Mutations in a minibinder against a putative lichenan-specific phosphotransferase enzyme IIA component

The target was the putative lichenan-specific phosphotransferase enzyme IIA component of Aerococcus christensenii, possibly a single domain of it.

Target sequence: MEEELLSTIMTIIMKSGQAKDACYRALQAAKKGEETATLLQEATDFMNEAHQAQTTLMSQEASGVEFKLSLLVVHAQDHLMTTLTYMDLVKELIALYEQGQIKRD

Starting binder: DLKKFIKVMKEVEKKFEKAASKIRHVAANDGSKGDVIEELEELREDVKEFIKEKVKENEQIEEMMIDDIDEDIDELLEVLDN

Predicted structure:
């Protein structure tokens, strides 16, 4: 796998992971009755970076650079999708905490 | 084929969207934290069964996807339980 493709794939994984971590921390903050907006904005910013890296990956693939489907590529795409869905679930849980529907700490 | 994998992932996304909608309505149905936990566990099992059916020809990818779902759901449940 070319260094350029590998770097792009690893950026997707890293930024998706950072977005998920910020989102998880936002959920913890909601449980404690603490502010969540900054952490959710960080998660969104990391996710935008992951999406930019995905666009770059698709462009590199379209330029005729062949690479095999590999566990790393699949892992990167899986991370991107699960982070999006994870963020959606967290936002709903945060709303439940804020509405008093589930008990805060 | 990456294209087929992406199609499977989009169906998983729809399952998560449905679960998010059910969780959003917990308050409207006088639901509790236990109801939220149950919805997350049902989502976990539904997604795992779907992945096992649709990705069974590639055990490494199947196992990776299942592990990721389990890790994500476990993290959410840990916050709710603690």

All structures and changes in binding described here came from computation, not experiment.

The first step made S32I in a binder loop, where the serine had grazed the target's I102. Predicted affinity fell. The isoleucine lay against target Q101, while binder I23 lost target L96, so the bulkier residue may have shifted this end of the interface.

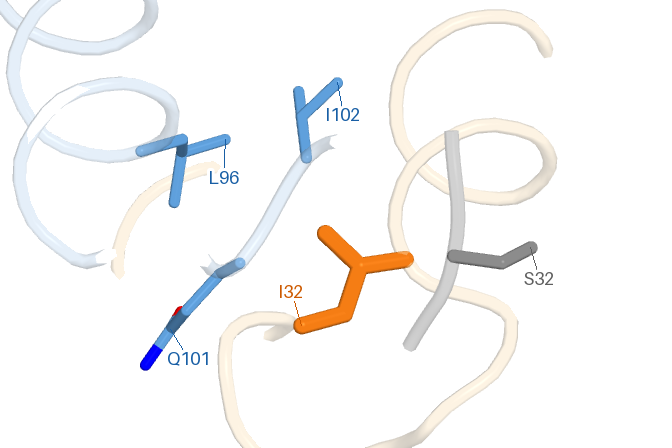
S32I near target L96, Q101 and I102, with the old side chain gray, the new one orange and target residues blue. Dashes in these pictures mark polar contacts in a single prediction; the discussion ignores those that don't recur across predictions.

Next came A19G in helix 1 and N82F at the binder's tail. A19 had brushed target L89, and N82 had formed a backbone hydrogen bond with target K31. Predicted affinity hardly moved, and the starting design stayed. Glycine made no lasting contact, and phenylalanine kept the bond, which needs no particular side chain.

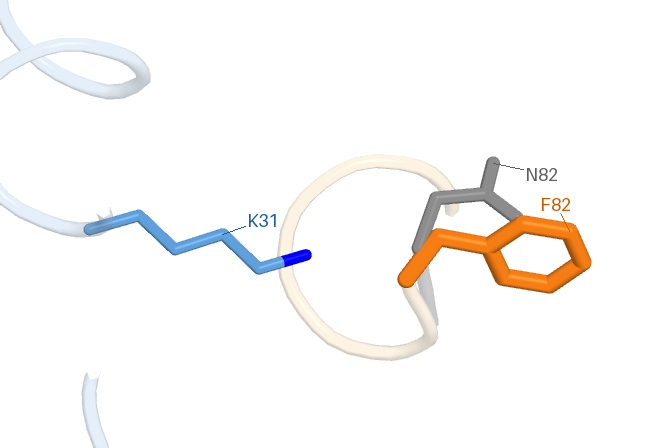
N82F beside target K31.

F5N in helix 1 was paired with D81E in helix 3. F5 had rested on target V74 and D78, and D81 had just reached target K31. The modelled interface was about as good as before. Asparagine hydrogen-bonded to D78, perhaps offsetting the lost packing, while glutamate had no steady partner.

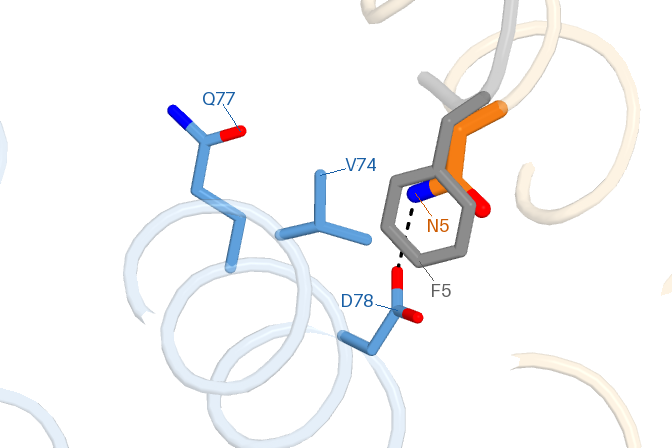
F5N with target V74, Q77 and D78.

The following step combined F16V in helix 1 with D72I in helix 3. F16 had covered target T85 and L89; D72 had formed a salt bridge with target K20 and touched Y86. The pair was expected neither to help nor to hurt. Valine kept the same partners, and isoleucine traded the bridge for packing on target T82, T85 and Y86, possibly an even exchange.

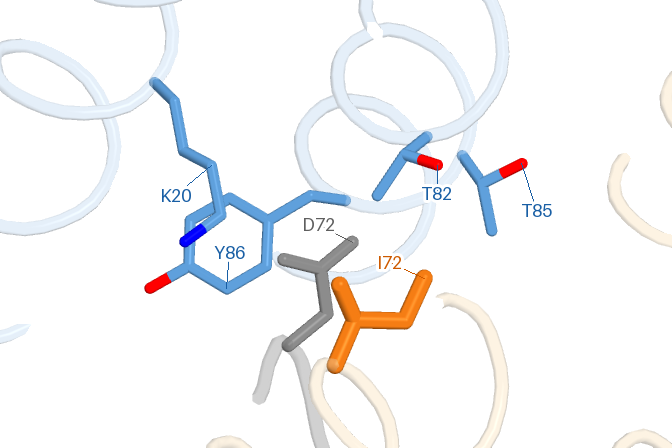
D72I among target K20, T82, T85 and Y86.

D72I was then tried with K33I, at a helix 2 lysine that had leaned on target I102. Predicted binding was essentially unchanged. I33 kept that contact, I72 met target T82 and Y86, and binder E75 took over the salt bridge to K20, which may have compensated.

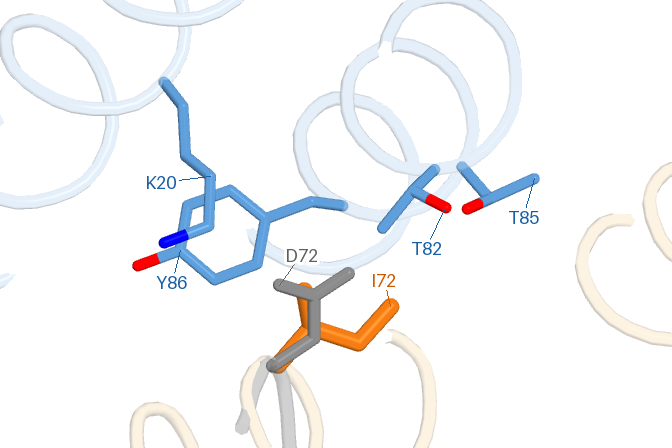
D72I with target K20, T82, T85 and Y86.

A27Y replaced a helix 1 alanine touching target Q101, and D68A removed a helix 3 acid close to the target's like-charged D78. By the model, the design was about as likely to bind as before. Tyrosine reached target L96, Q101 and I102 and hydrogen-bonded to the Q101 backbone, but binder I23 lost L96. Neither the added packing nor the removed charge yielded a net gain, so neither mutation was kept.

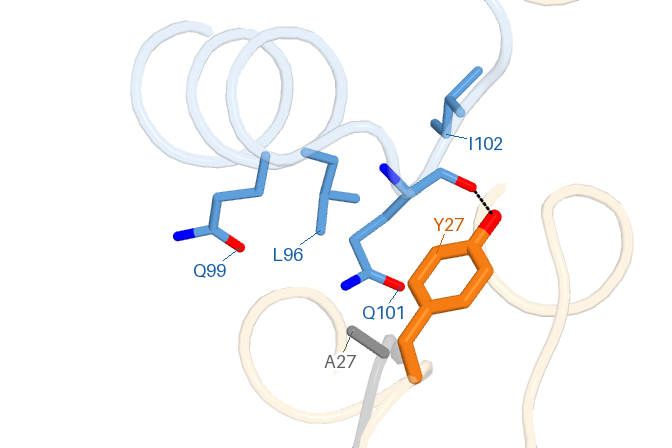
A27Y near target L96, Q99, Q101 and I102.

M9A and F16L both altered helix 1, where M9 had lain on target D78 and M81, and F16 on target T85 and L89. The modelled interface deteriorated sharply. Leucine retained its partners, but alanine scarcely reached either of its own, and binder F5 and M64 also lost D78. A gap at position 9 was a plausible cause, though the two mutations were not separated.

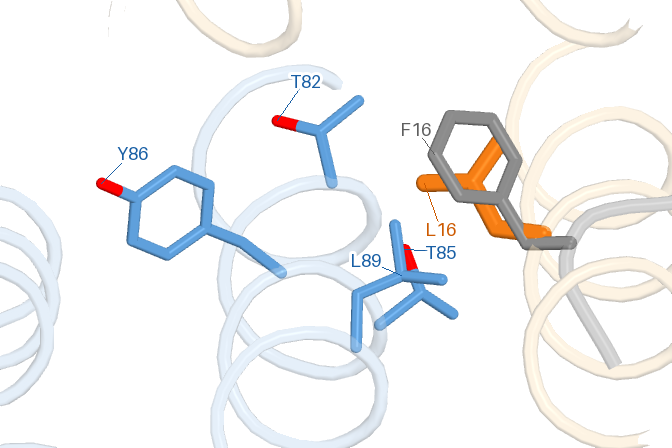
F16L with target T82, T85, Y86 and L89.

M9Q changed that same methionine over target D78 and M81, this time alone. The result was expected to be a stronger binder and became the running best. Glutamine still packed on M81 and now also on target Q77, hydrogen-bonding to both its side chain and its backbone. An amide with roughly methionine's reach apparently suited this partly polar site.

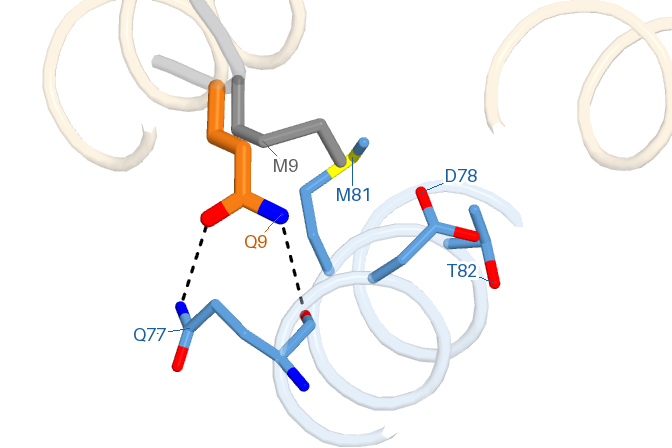
M9Q among target Q77, D78, M81 and T82.

I6A and Q9A then shortened neighbors on helix 1. I6 had skimmed target Q77, while Q9 had bonded to it and touched M81. Predicted affinity fell steeply. A6 had no stable contact and A9 kept only M81. Losing the hydrogen bonds probably mattered, although I6A may have contributed.

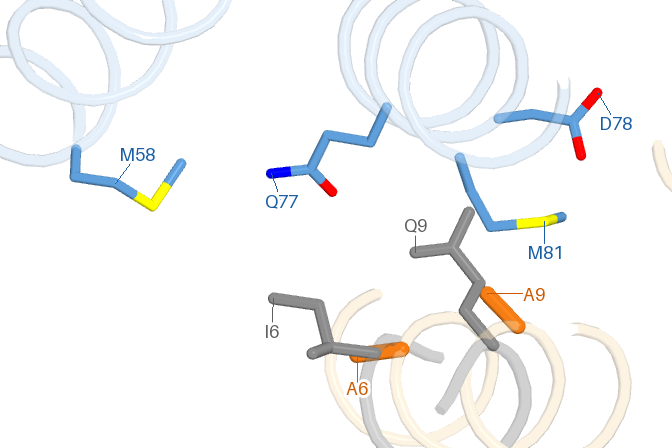
Q9A and I6A near target M58, Q77, D78 and M81.

L2F, at the start of helix 1, came with D68G in helix 3. L2 had touched target V73, and D68 still sat near target D78. The modelled interface improved, and both mutations joined M9Q in the running best. Phenylalanine spread across target M58, E61, V73 and Q77, while glycine made no steady contact. Broader packing, relief of charge repulsion or both could explain the gain.

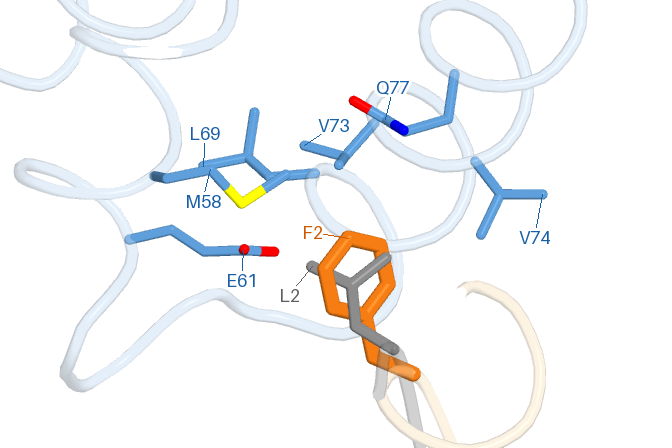
L2F with target M58, E61, L69, V73, V74 and Q77.

L77V changed a helix 3 residue of the binder that had no regular contact with the target. Predicted affinity held level, and the running best stood. Valine was likewise out of reach, consistent with a position that contributed little directly.

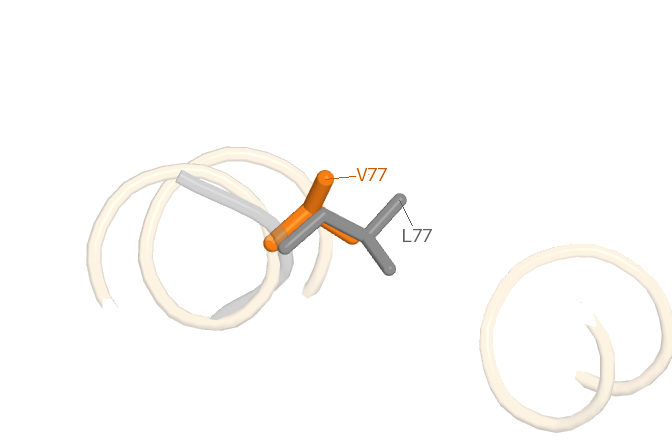
L77V, with no target residue close enough to be drawn.

D72I returned alongside E75N, also in helix 3. D72 had paired with target K20 and touched Y86; E75 had packed on target Y24 and Y86 and hydrogen-bonded to the latter. The model gave much the same likelihood of binding, and neither was adopted. I72 settled on target T82 and Y86, and N75 preserved the glutamate's contacts, which may have cushioned the loss of the salt bridge.

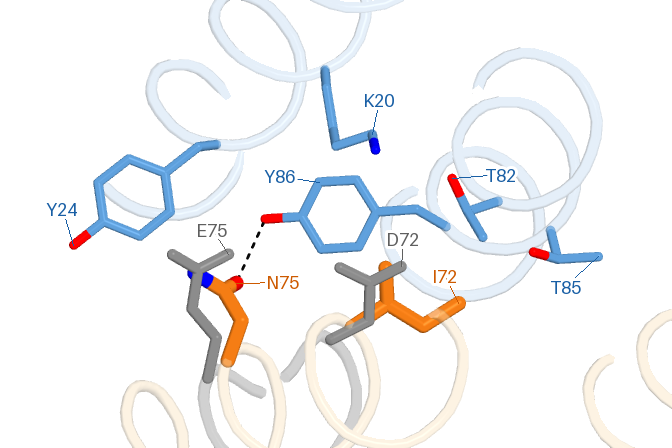
D72I and E75N among target K20, Y24, T82, T85 and Y86.

A20L in helix 1 accompanied M64I in helix 3. A20 had lightly touched target D88, L89 and E92, and M64 had spanned target V74, H75 and D78. This design was expected to be a weaker binder. Leucine packed more fully on the same residues, but isoleucine lost V74. Either a greasy side chain between two acids or the shorter reach at position 64 could have been responsible.

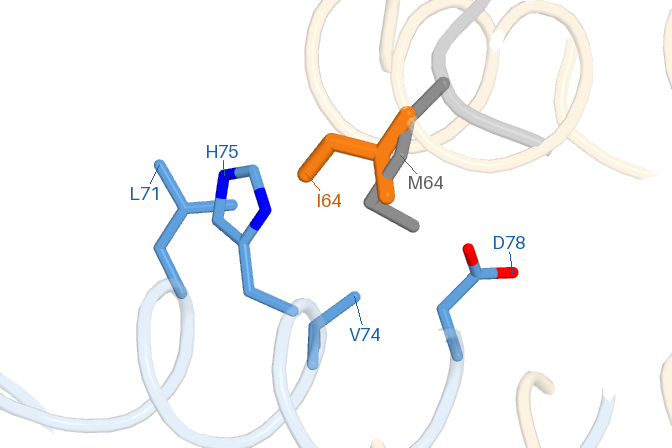
M64I with target L71, V74, H75 and D78.

M64Y replaced the same methionine on target V74, H75 and D78, while N82D changed the tail residue bonded through its backbone to target K31. The combination was expected to hurt. D82 kept that bond, and tyrosine gained a hydrogen bond to target H79 but let go of V74. Both replacements of M64 had lost V74, suggesting that flexible methionine fitted better, though neither was tested alone.

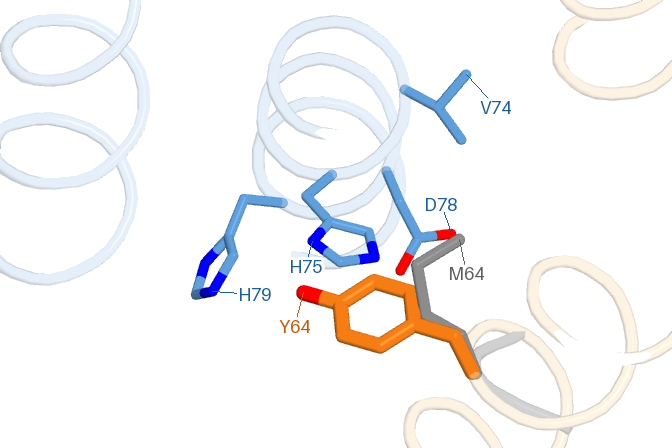
M64Y near target V74, H75, D78 and H79.

E13D shortened a helix 1 residue resting on target L84, and L76Y enlarged a helix 3 residue lying against target Y86, L89 and L93. The design was far less likely to bind, by the model. Aspartate hydrogen-bonded to target T85, and tyrosine added target V90 and a bond to the Y86 backbone. Yet distant binder F2 lost target M58 and V73, hinting that the binder had been pushed out of position.

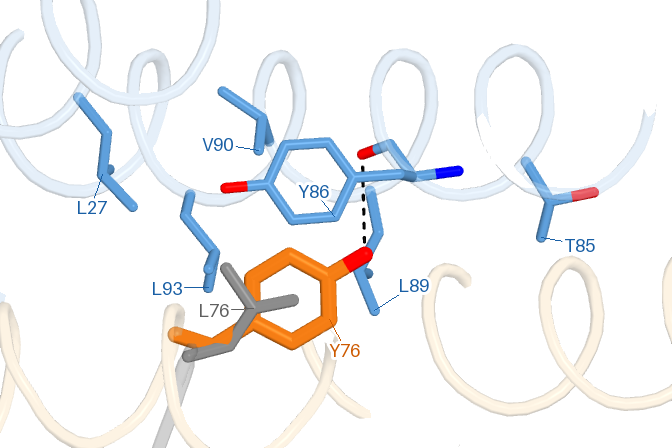
L76Y among target L27, T85, Y86, L89, V90 and L93.

E75N was next made by itself, at the glutamate that had packed on target Y24 and Y86 and bonded to Y86. Predicted affinity dropped. Asparagine held only Y24, probably costing the design its grip on Y86 here. It had kept that hydrogen bond alongside D72I, so its effect seemed to depend on its neighbor.

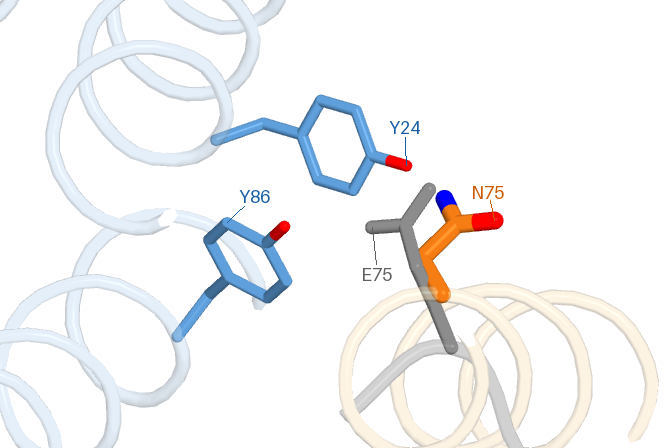
E75N beside target Y24 and Y86.

Q9L replaced the helix 1 glutamine that had hydrogen-bonded to target Q77 and packed on Q77 and M81. The modelled interface deteriorated. Leucine touched target Q77, D78 and M81 but could not make the side-chain hydrogen bonds, supporting the inference that this site rewarded polarity as well as bulk.

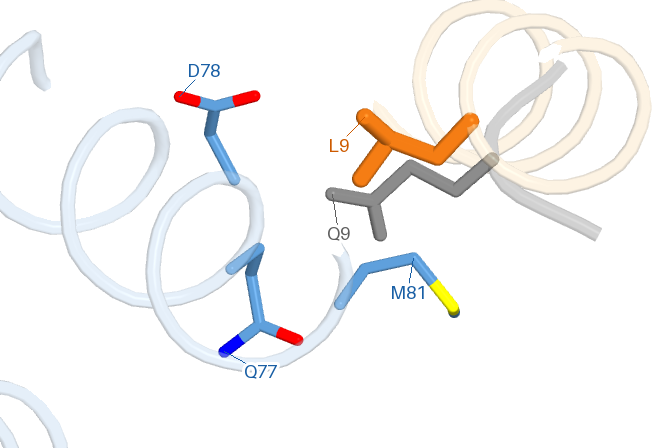
Q9L with target Q77, D78 and M81.

The best design overall carried L2F, M9Q and D68G. It was expected to be a stronger binder than the start, and its interface was predicted with confidence.

Final binder: DFKKFIKVQKEVEKKFEKAASKIRHVAANDGSKGDVIEELEELREDVKEFIKEKVKENEQIEEMMIDGIDEDIDELLEVLDN

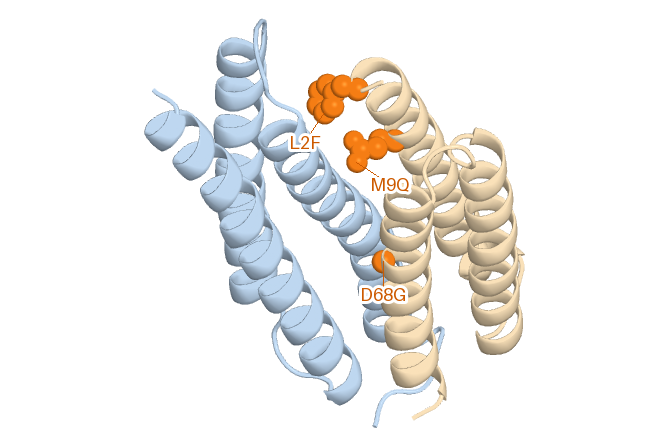
The final complex, with the target pale blue, the binder pale orange and side chains that differ from the start as orange spheres.

The predictions favored, most clearly, a glutamine at binder position 9 to hydrogen-bond with target Q77 while covering M81. They also favored phenylalanine at position 2, against target M58, E61, V73 and Q77, together with removal of the acid at position 68 near target D78, although only as a pair. The rest of the modelled interface relied on methionine at 64 reaching target V74, hydrophobic residues at 16 and 76 around target L89, and glutamate at 75 bonding to target Y86. Binder R24 and D72 formed salt bridges with target E92 and K20, though isoleucine was tolerated at 72 in combinations.

The predictions argued against alanine or leucine at 9, isoleucine at 32 and asparagine alone at 75. With less certainty, because other mutations came along, they disfavored replacing M64, placing leucine at 20, or combining aspartate at 13 with tyrosine at 76. Extra local contacts often brought no predicted gain when packing was lost elsewhere.